Mutating a minibinder against the sensory transduction protein LytR

The target is the sensory transduction protein LytR from Eubacteriales.

Target sequence, possibly one domain of the protein: MRKLAVQINNNYAFINPQNIILITRKDRKSVIYSVSKTYSVNESLGRLEQLLDNVSFFRCHKGYIVNVEMVAEFTPYGNKTYLVTLMNTNETALITIDKAKEFRQKYCLE

Starting minibinder sequence: MSRKERAEARYEELFKEYLGKVLEMIKKGASESEIRKMAFRFNTALNEDDVFTDEEKKEKFTEFYKEVKAEYKKWKKAQ

The two are predicted to dock like this:
């Protein structure tokens, strides 16, 4: 499995994509939540989206990329969005109604 | 056998192996999230290949996941 190379300040880290749960934006940085560690990286969500496998990772909202394998449930959340719960973390994401339709069409078993 | 023919044979083996694992999980009543996670382990194995293009790998995963969905729907109807 090809590791994801990311820049943390002036250093590089190599992340196994299988361990990534979700990615979000905070304070002009992308925050990668992995199984046991959190990384704050210089790359934008758009750049990370390009570097990651677009089968396993889904840009569900302008502020979130989720690992499709880890998605557990969509729960109604006002303003035409759903809250996304994820396996193995208390962190959540958001998904727009249009992206939720795309996700269901691509990935849901029913 | 050519490199491409060997890769196709390996893909067929992976397909059968992972579909079998997914079917067992479906029969045991595993959650949709757990079934999806096992199906994506097939994608991980497929992506270790160095012969297929990225586009070919996407197509092969799409075919696999179509079969997973079909089997899940069959099981659901029988409940």
């Amino acid at each position: 499995m090809r590791k994801l190379a990311v820049q943390i300040n002036n250093n590089y880290a190599f992340i196994n994509p299988q361990n990534i749960i979700l990615i979000t934006r905070k304070d002009r940085k992308s925050v990668i939540y992995s199984v046991s560690k959190t990384y704050s990286v210089n790359e934008s969500l758009g750049r990370l989206e390009q570097l990651l496998d677009n089968v396993s990772f889904f840009r569900c909202h302008k502020g979130y990329i989720v690992n499709v394998e880890m998605v557990a449930e969509f729960t109604p959340y006002g303003n035409k969005t759903y809250l996304v719960t994820l396996m193995n973390t208390n962190e959540t994401a958001l998904i727009t109604i249009d992206k939720a339709k795309e996700f269901r069409q691509k990935y849901c078993l029913e | 056998m050519s490199r491409k023919e060997r890769a196709e044979a390996r893909y067929e083996e992976l397909f059968k192996e992972y579909l079998g694992k997914v079917l067992e999980m479906i029969k045991k009543g595993a959650s949709e999230s757990e079934i999806r996670k096992m199906a994506f382990r097939f994608n991980t194995a497929l992506n270790e290949d160095d012969v297929f293009t990225d586009e070919e790998k996407k197509e092969k995963f799409t075919e696999f996941y179509k079969e997973v969905k079909a089997e899940y729907k069959k099981w659901k109807k029988a409940q």

All structures and effects on binding described here are computed by a model rather than measured.

1. Y72K, in helix 3 of the binder, ranks worse than the starting design, which remains the incumbent, or best design so far. The mutation exchanges an aromatic ring for a flexible, positively charged chain. Neither design can be placed reliably on the target, so contacts cannot explain the difference.

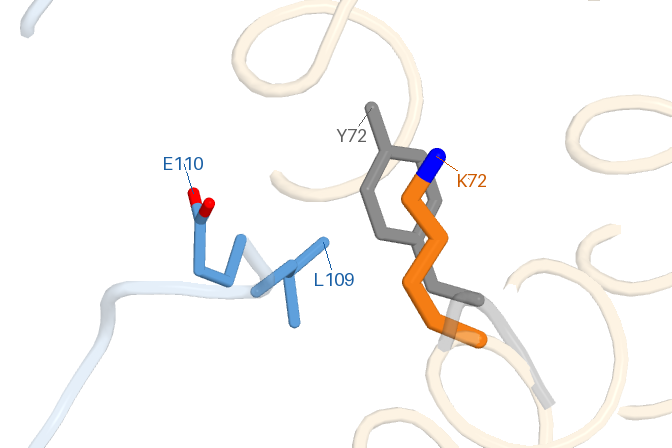
Y72K beside target L109 and E110, with the old side chain gray, the new one orange and target residues blue. These views use one predicted model apiece and draw its polar contacts as dashes; only those that persist from model to model count as bonds in the text.

2. Y72L is also predicted to impair binding and is dropped. Leucine keeps the position hydrophobic but lacks the ring and hydroxyl of tyrosine. The two substitutions together suggest that tyrosine offers something that neither a charged nor an aliphatic chain replaces, although the binding geometry is still uncertain.

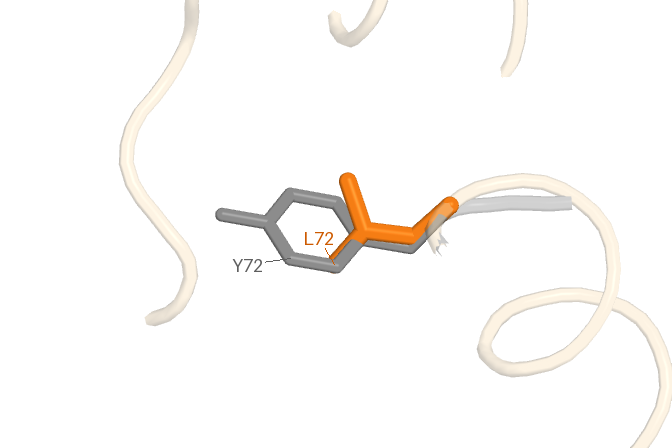
Y72L, with the old binder laid onto the new pose and no target residue close enough to be drawn.

3. With N43Y, in helix 2, predicted binding is far stronger. The binder now settles into a defined position, with its Y43 hydrogen-bonded to target D53 and resting against target D53 and V55. Tyrosine probably suits this spot because its hydroxyl can pair with an acidic residue while its ring covers the neighbouring nonpolar surface, a combination the shorter asparagine cannot offer. This variant becomes the incumbent.

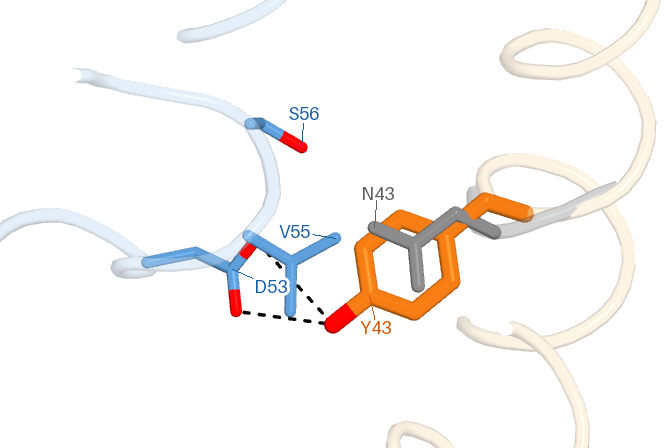
N43Y with target D53, V55 and S56.

4. K60F, in helix 3, leaves predicted binding about the same. Neither lysine nor phenylalanine keeps up any contact with the target, so the added ring presumably has no partner surface to cover. The mutation is not kept.

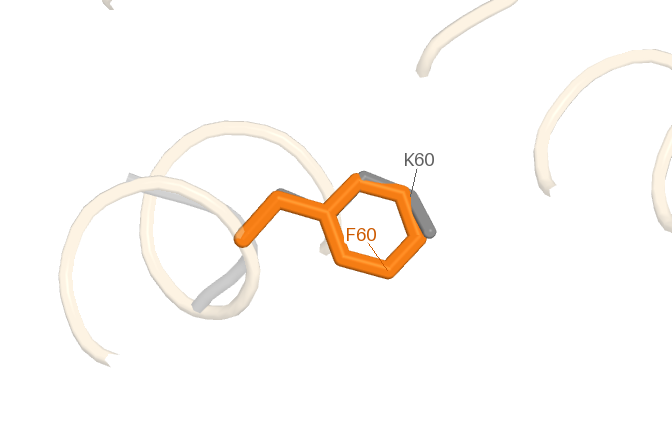
K60F, with no target residue near enough to be shown.

5. R36Y+K69I is expected to reduce affinity sharply. In the incumbent, R36 of helix 2 hydrogen-bonds to the backbone of target V71 and lies against target F103. K69 of helix 3 bonds to the backbone of target Q105 and K106 and touches target L109. The variant has no reliable placement and is discarded. Long side chains tipped with hydrogen-bond donors are well suited to reaching backbone carbonyls, and losing them is a likely cause, though the cost cannot be divided between the two mutations.

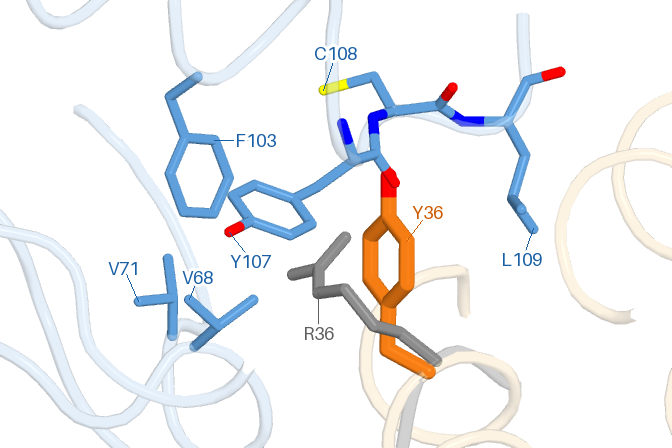
R36Y, with the variant laid onto the earlier design's pose, among target V68, V71, F103 and Y107 to L109.

6. Y43N+K58W ranks far worse, and the incumbent stands. Restored to asparagine, binder position 43 still touches target V55 but loses target D53. In helix 3, W58 lies against target N54 and V55 without the hydrogen bond that lysine makes to N54. Farther away, binder E32 and R36 lose their bonds to the target backbone. Undoing N43Y plausibly explains much of the decline, but the effect of tryptophan is not isolated.

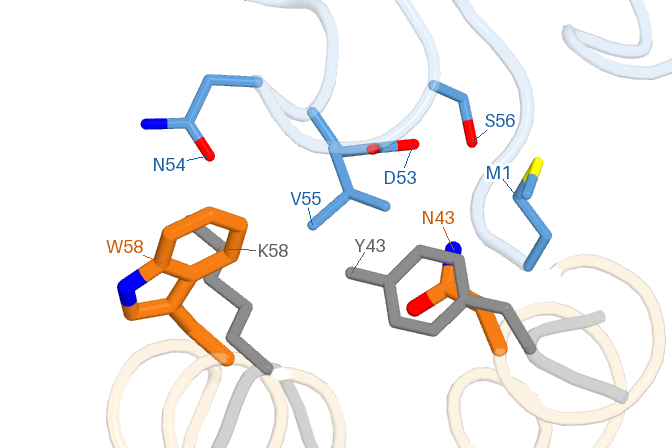
Y43N+K58W with target M1 and D53 to S56.

7. E32S+K37R, both in helix 2, has little effect on predicted binding and is not adopted. Serine removes a negative charge close to target E110, but gives up contact with target C108 and a hydrogen bond to the backbone of target L109. Arginine settles against target E69 and M87, which lysine only grazes, while binder K73 loses touch with target E110. Relief of charge repulsion may be offset by the lost contacts.

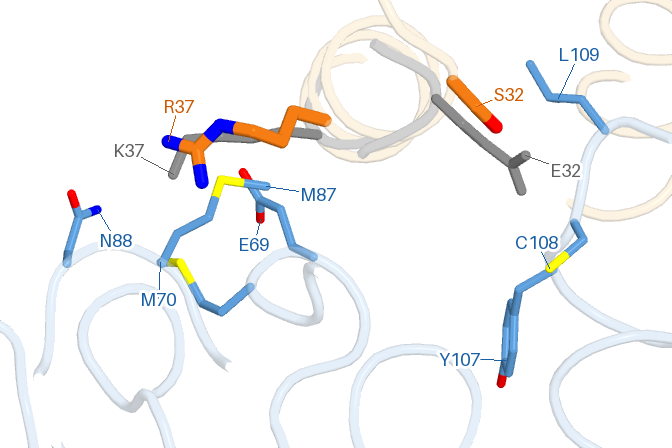
E32S+K37R with target E69, M70, M87, N88 and Y107 to L109.

8. K37R alone ranks about level with the incumbent, which keeps its lysine. Arginine makes fuller contact with target E69, but forms no salt bridge despite the opposite charges. Since this mutation is roughly neutral by itself, the preceding result suggests that E32S is roughly neutral too.

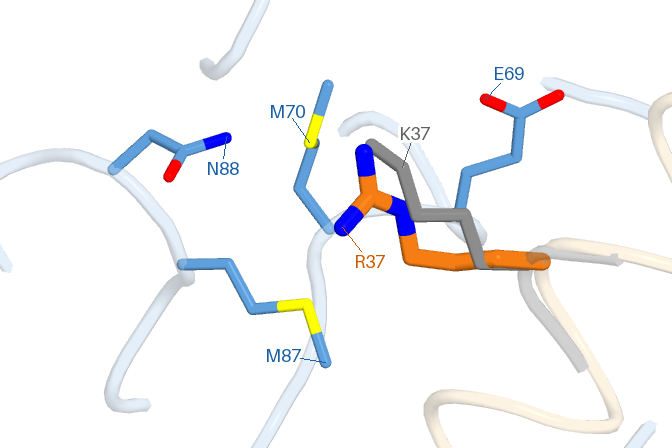
K37R beside target E69, M70, M87 and N88.

9. Predicted binding is weaker with F40L+N47K, both in helix 2. Binder F40 spans target V55, S56, V68, E69 and Y107, whereas leucine reaches only V68 and E69. Binder K47 and R41 gain salt bridges to target D53 and E69, respectively, but binder Y43 loses its hydrogen bond to D53, and binder K69 its bond to target K106. The new charge pairs apparently fail to make up for reduced packing, and K47 may compete with Y43 for the same partner. Neither mutation is kept.

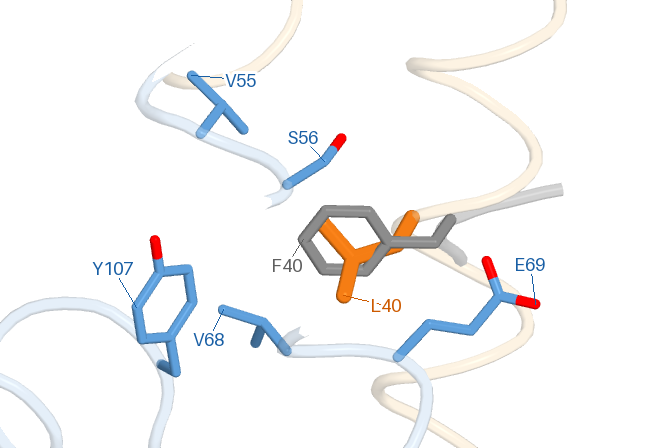
F40L against target V55, S56, V68, E69 and Y107.

10. K58A+K73R, both in helix 3, leaves expected affinity essentially unchanged. Alanine loses the hydrogen bond to target N54 and scarcely reaches target V55. R73 keeps the lysine's contact with target E110 and adds hydrogen bonds to the backbone of target L109 and E110. Elsewhere, binder R36 switches backbone partners, binder K69 loses a bond, and binder D54 pairs with target R2. Gains and losses may cancel, and the incumbent stays.

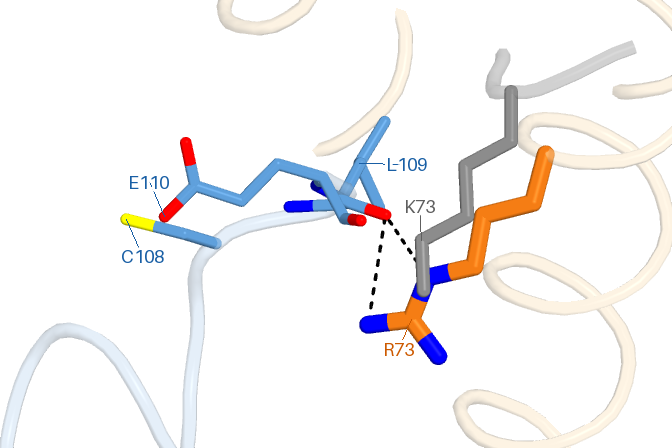
K73R with target C108, L109 and E110.

11. K37W+F40S is predicted to impair binding severely and is rejected. The model can no longer place the binder with confidence. Small, polar serine cannot cover the largely nonpolar patch beneath binder F40, which fits the decline seen in the variant carrying F40L. A bulky tryptophan at the marginal position 37 could also contribute.

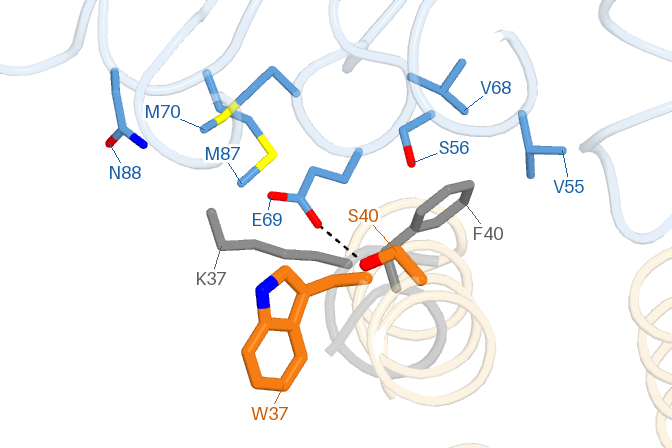
K37W+F40S with target V55, S56, V68 to M70, M87 and N88.

12. Y43M ranks far worse than the incumbent. Methionine is hydrophobic, but has neither a flat ring to lay against target V55 nor a hydroxyl to offer target D53, and the complex loses its defined geometry. Taken with the asparagine results, this suggests that the site favors packing and hydrogen bonding from the same side chain. Tyrosine is retained.

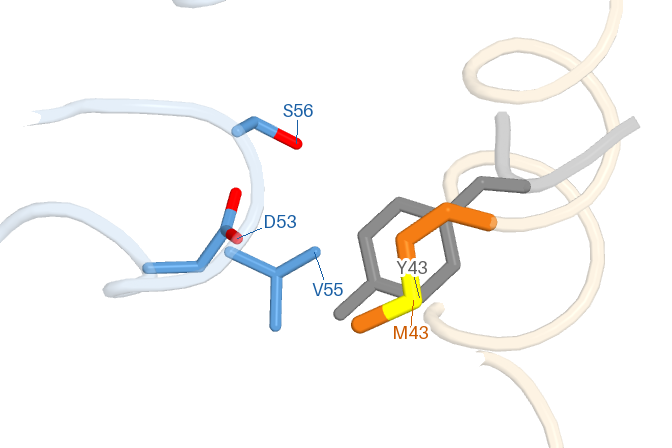
Y43M beside target D53, V55 and S56.

13. K58H is expected to reduce affinity, so lysine stays. Histidine preserves both the hydrogen bond to target N54 and the contact with target V55, and binder D54 even gains a salt bridge to target R2. The contacts do not explain this result.

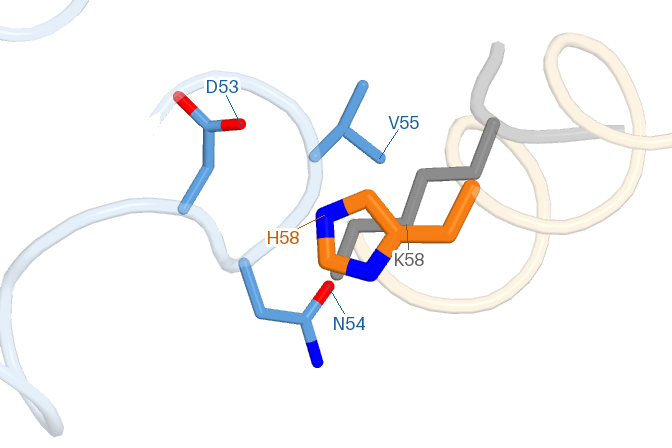
K58H with target D53, N54 and V55.

14. K69L makes predicted binding much weaker and is set aside. Leucine still touches target L109, but its side chain cannot hydrogen-bond to the backbone of target Q105 and K106. Binder Y65 and K73 also lose contact with target L109 and E110, respectively. The lysine's amino group thus appears to hold this stretch of helix 3 against the end of the target chain, and its loss may also contribute to the outcome of R36Y+K69I.

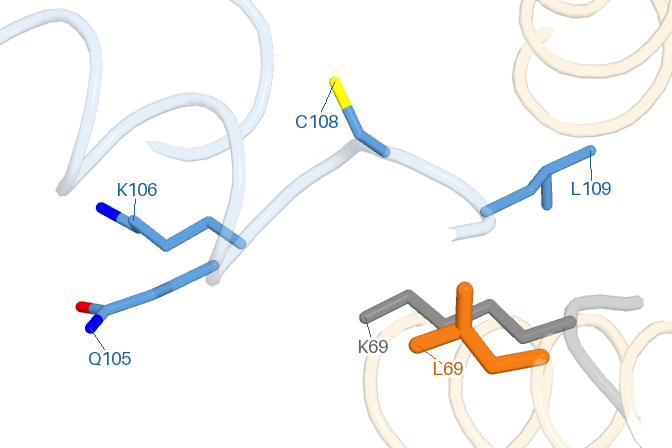
K69L among target Q105, K106, C108 and L109.

15. S33M, in helix 2, makes no appreciable difference to the ranking. Methionine rests against target A72 and M87, which serine hardly reaches, but binder K69 loses its hydrogen bond to target K106. The extra nonpolar contact may be balanced by that loss, and the incumbent is unchanged.

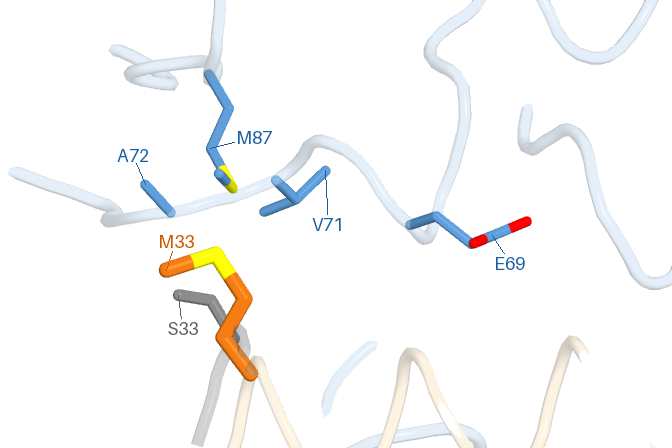
S33M with target E69, V71, A72 and M87.

16. T44H, in helix 2, is predicted to improve binding. Threonine touches and hydrogen-bonds to target Q18; histidine keeps the contact but bonds to target E69 instead. Binder D54 gains a salt bridge to target R2, while binder F40 loses contact with target Y107. The benefit may come from the longer reach of the imidazole, which can lean on one residue while bonding to an acidic neighbour. The new incumbent carries N43Y+T44H.

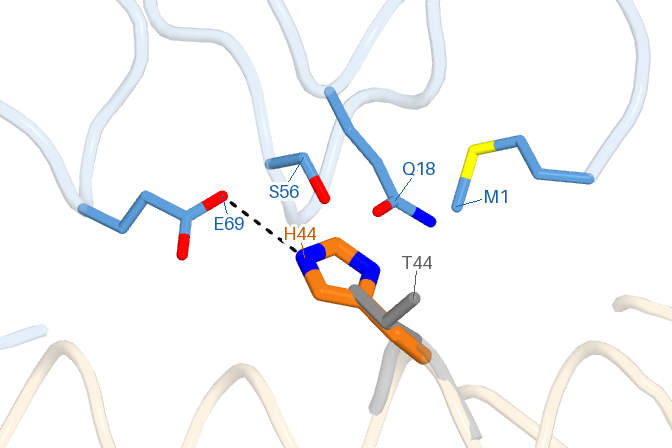
T44H with target M1, Q18, S56 and E69.

17. S33V+K73R is expected to enhance affinity, and both mutations join the incumbent. Valine turns the serine's glancing approach to target A72 and M87 into nonpolar packing. Where lysine simply touches target E110, arginine hydrogen-bonds to the backbone of target L109 and E110, and binder R36 gains a backbone bond to target V68. A compact hydrophobic group and a side chain with several donors both seem suited to their sites. Neither can be credited alone, especially as S33M and K58A+K73R are neutral in the earlier background.

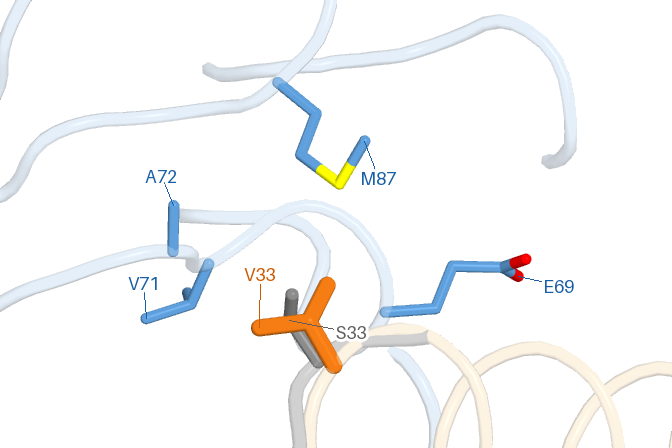
S33V beside target E69, V71, A72 and M87.

18. M25G+K37R ranks about the same as the incumbent and is not carried forward. Position 25, in helix 1, has no lasting contact with the target as either methionine or glycine. R37 again lies against target E69 and M87 without evident benefit, and binder K57 comes close to the like charge of target R2. Glycine generally destabilizes helices, but no such cost is apparent in this ranking.

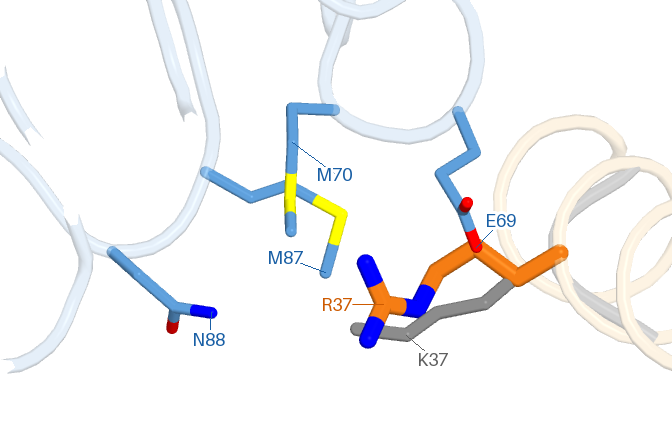
K37R with target E69, M70, M87 and N88.

The best design overall is variant 17, which carries S33V+N43Y+T44H+K73R. It ranks far better than the starting design, and its interface is predicted with confidence.

Final sequence: MSRKERAEARYEELFKEYLGKVLEMIKKGASEVEIRKMAFRFYHALNEDDVFTDEEKKEKFTEFYKEVKAEYRKWKKAQ

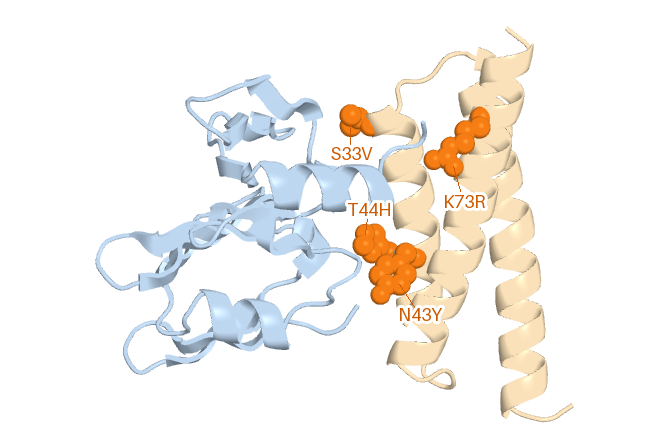
The whole final complex, with the target pale blue, the binder pale orange and the side chains that differ from the start as orange spheres.

The predictions favor a binder that meets LytR through helices 2 and 3, with aromatic side chains around target V55. Phenylalanine at binder position 40 covers a broad patch that includes target V68 and Y107. Tyrosine at 43, the source of the largest predicted gain, combines packing with a hydrogen bond to target D53. Beside them, the model prefers histidine at 44, reaching target E69, and lysine over histidine at 58, facing target N54.

The predictions also favor long, basic side chains that donate hydrogen bonds to the target backbone: binder R36 to V68 and V71, K69 to Q105 and K106, and R73 to L109 and E110. Support for R73 comes jointly with valine at 33, which covers target A72 and M87. Binder I35, Y65 and Y72 gather around target L109, and binder K76 pairs with target E110, although only position 72 of these four is tested.

The changes to avoid, by these predictions, are removing the rings at 43 and 72 and putting an aliphatic residue at 69. Shrinking F40 or replacing R36 also looks unfavorable, on the evidence of paired mutations. Little is expected from arginine at 37 or from changes away from the interface at 25 and 60, and an added contact or salt bridge does not by itself ensure stronger predicted binding.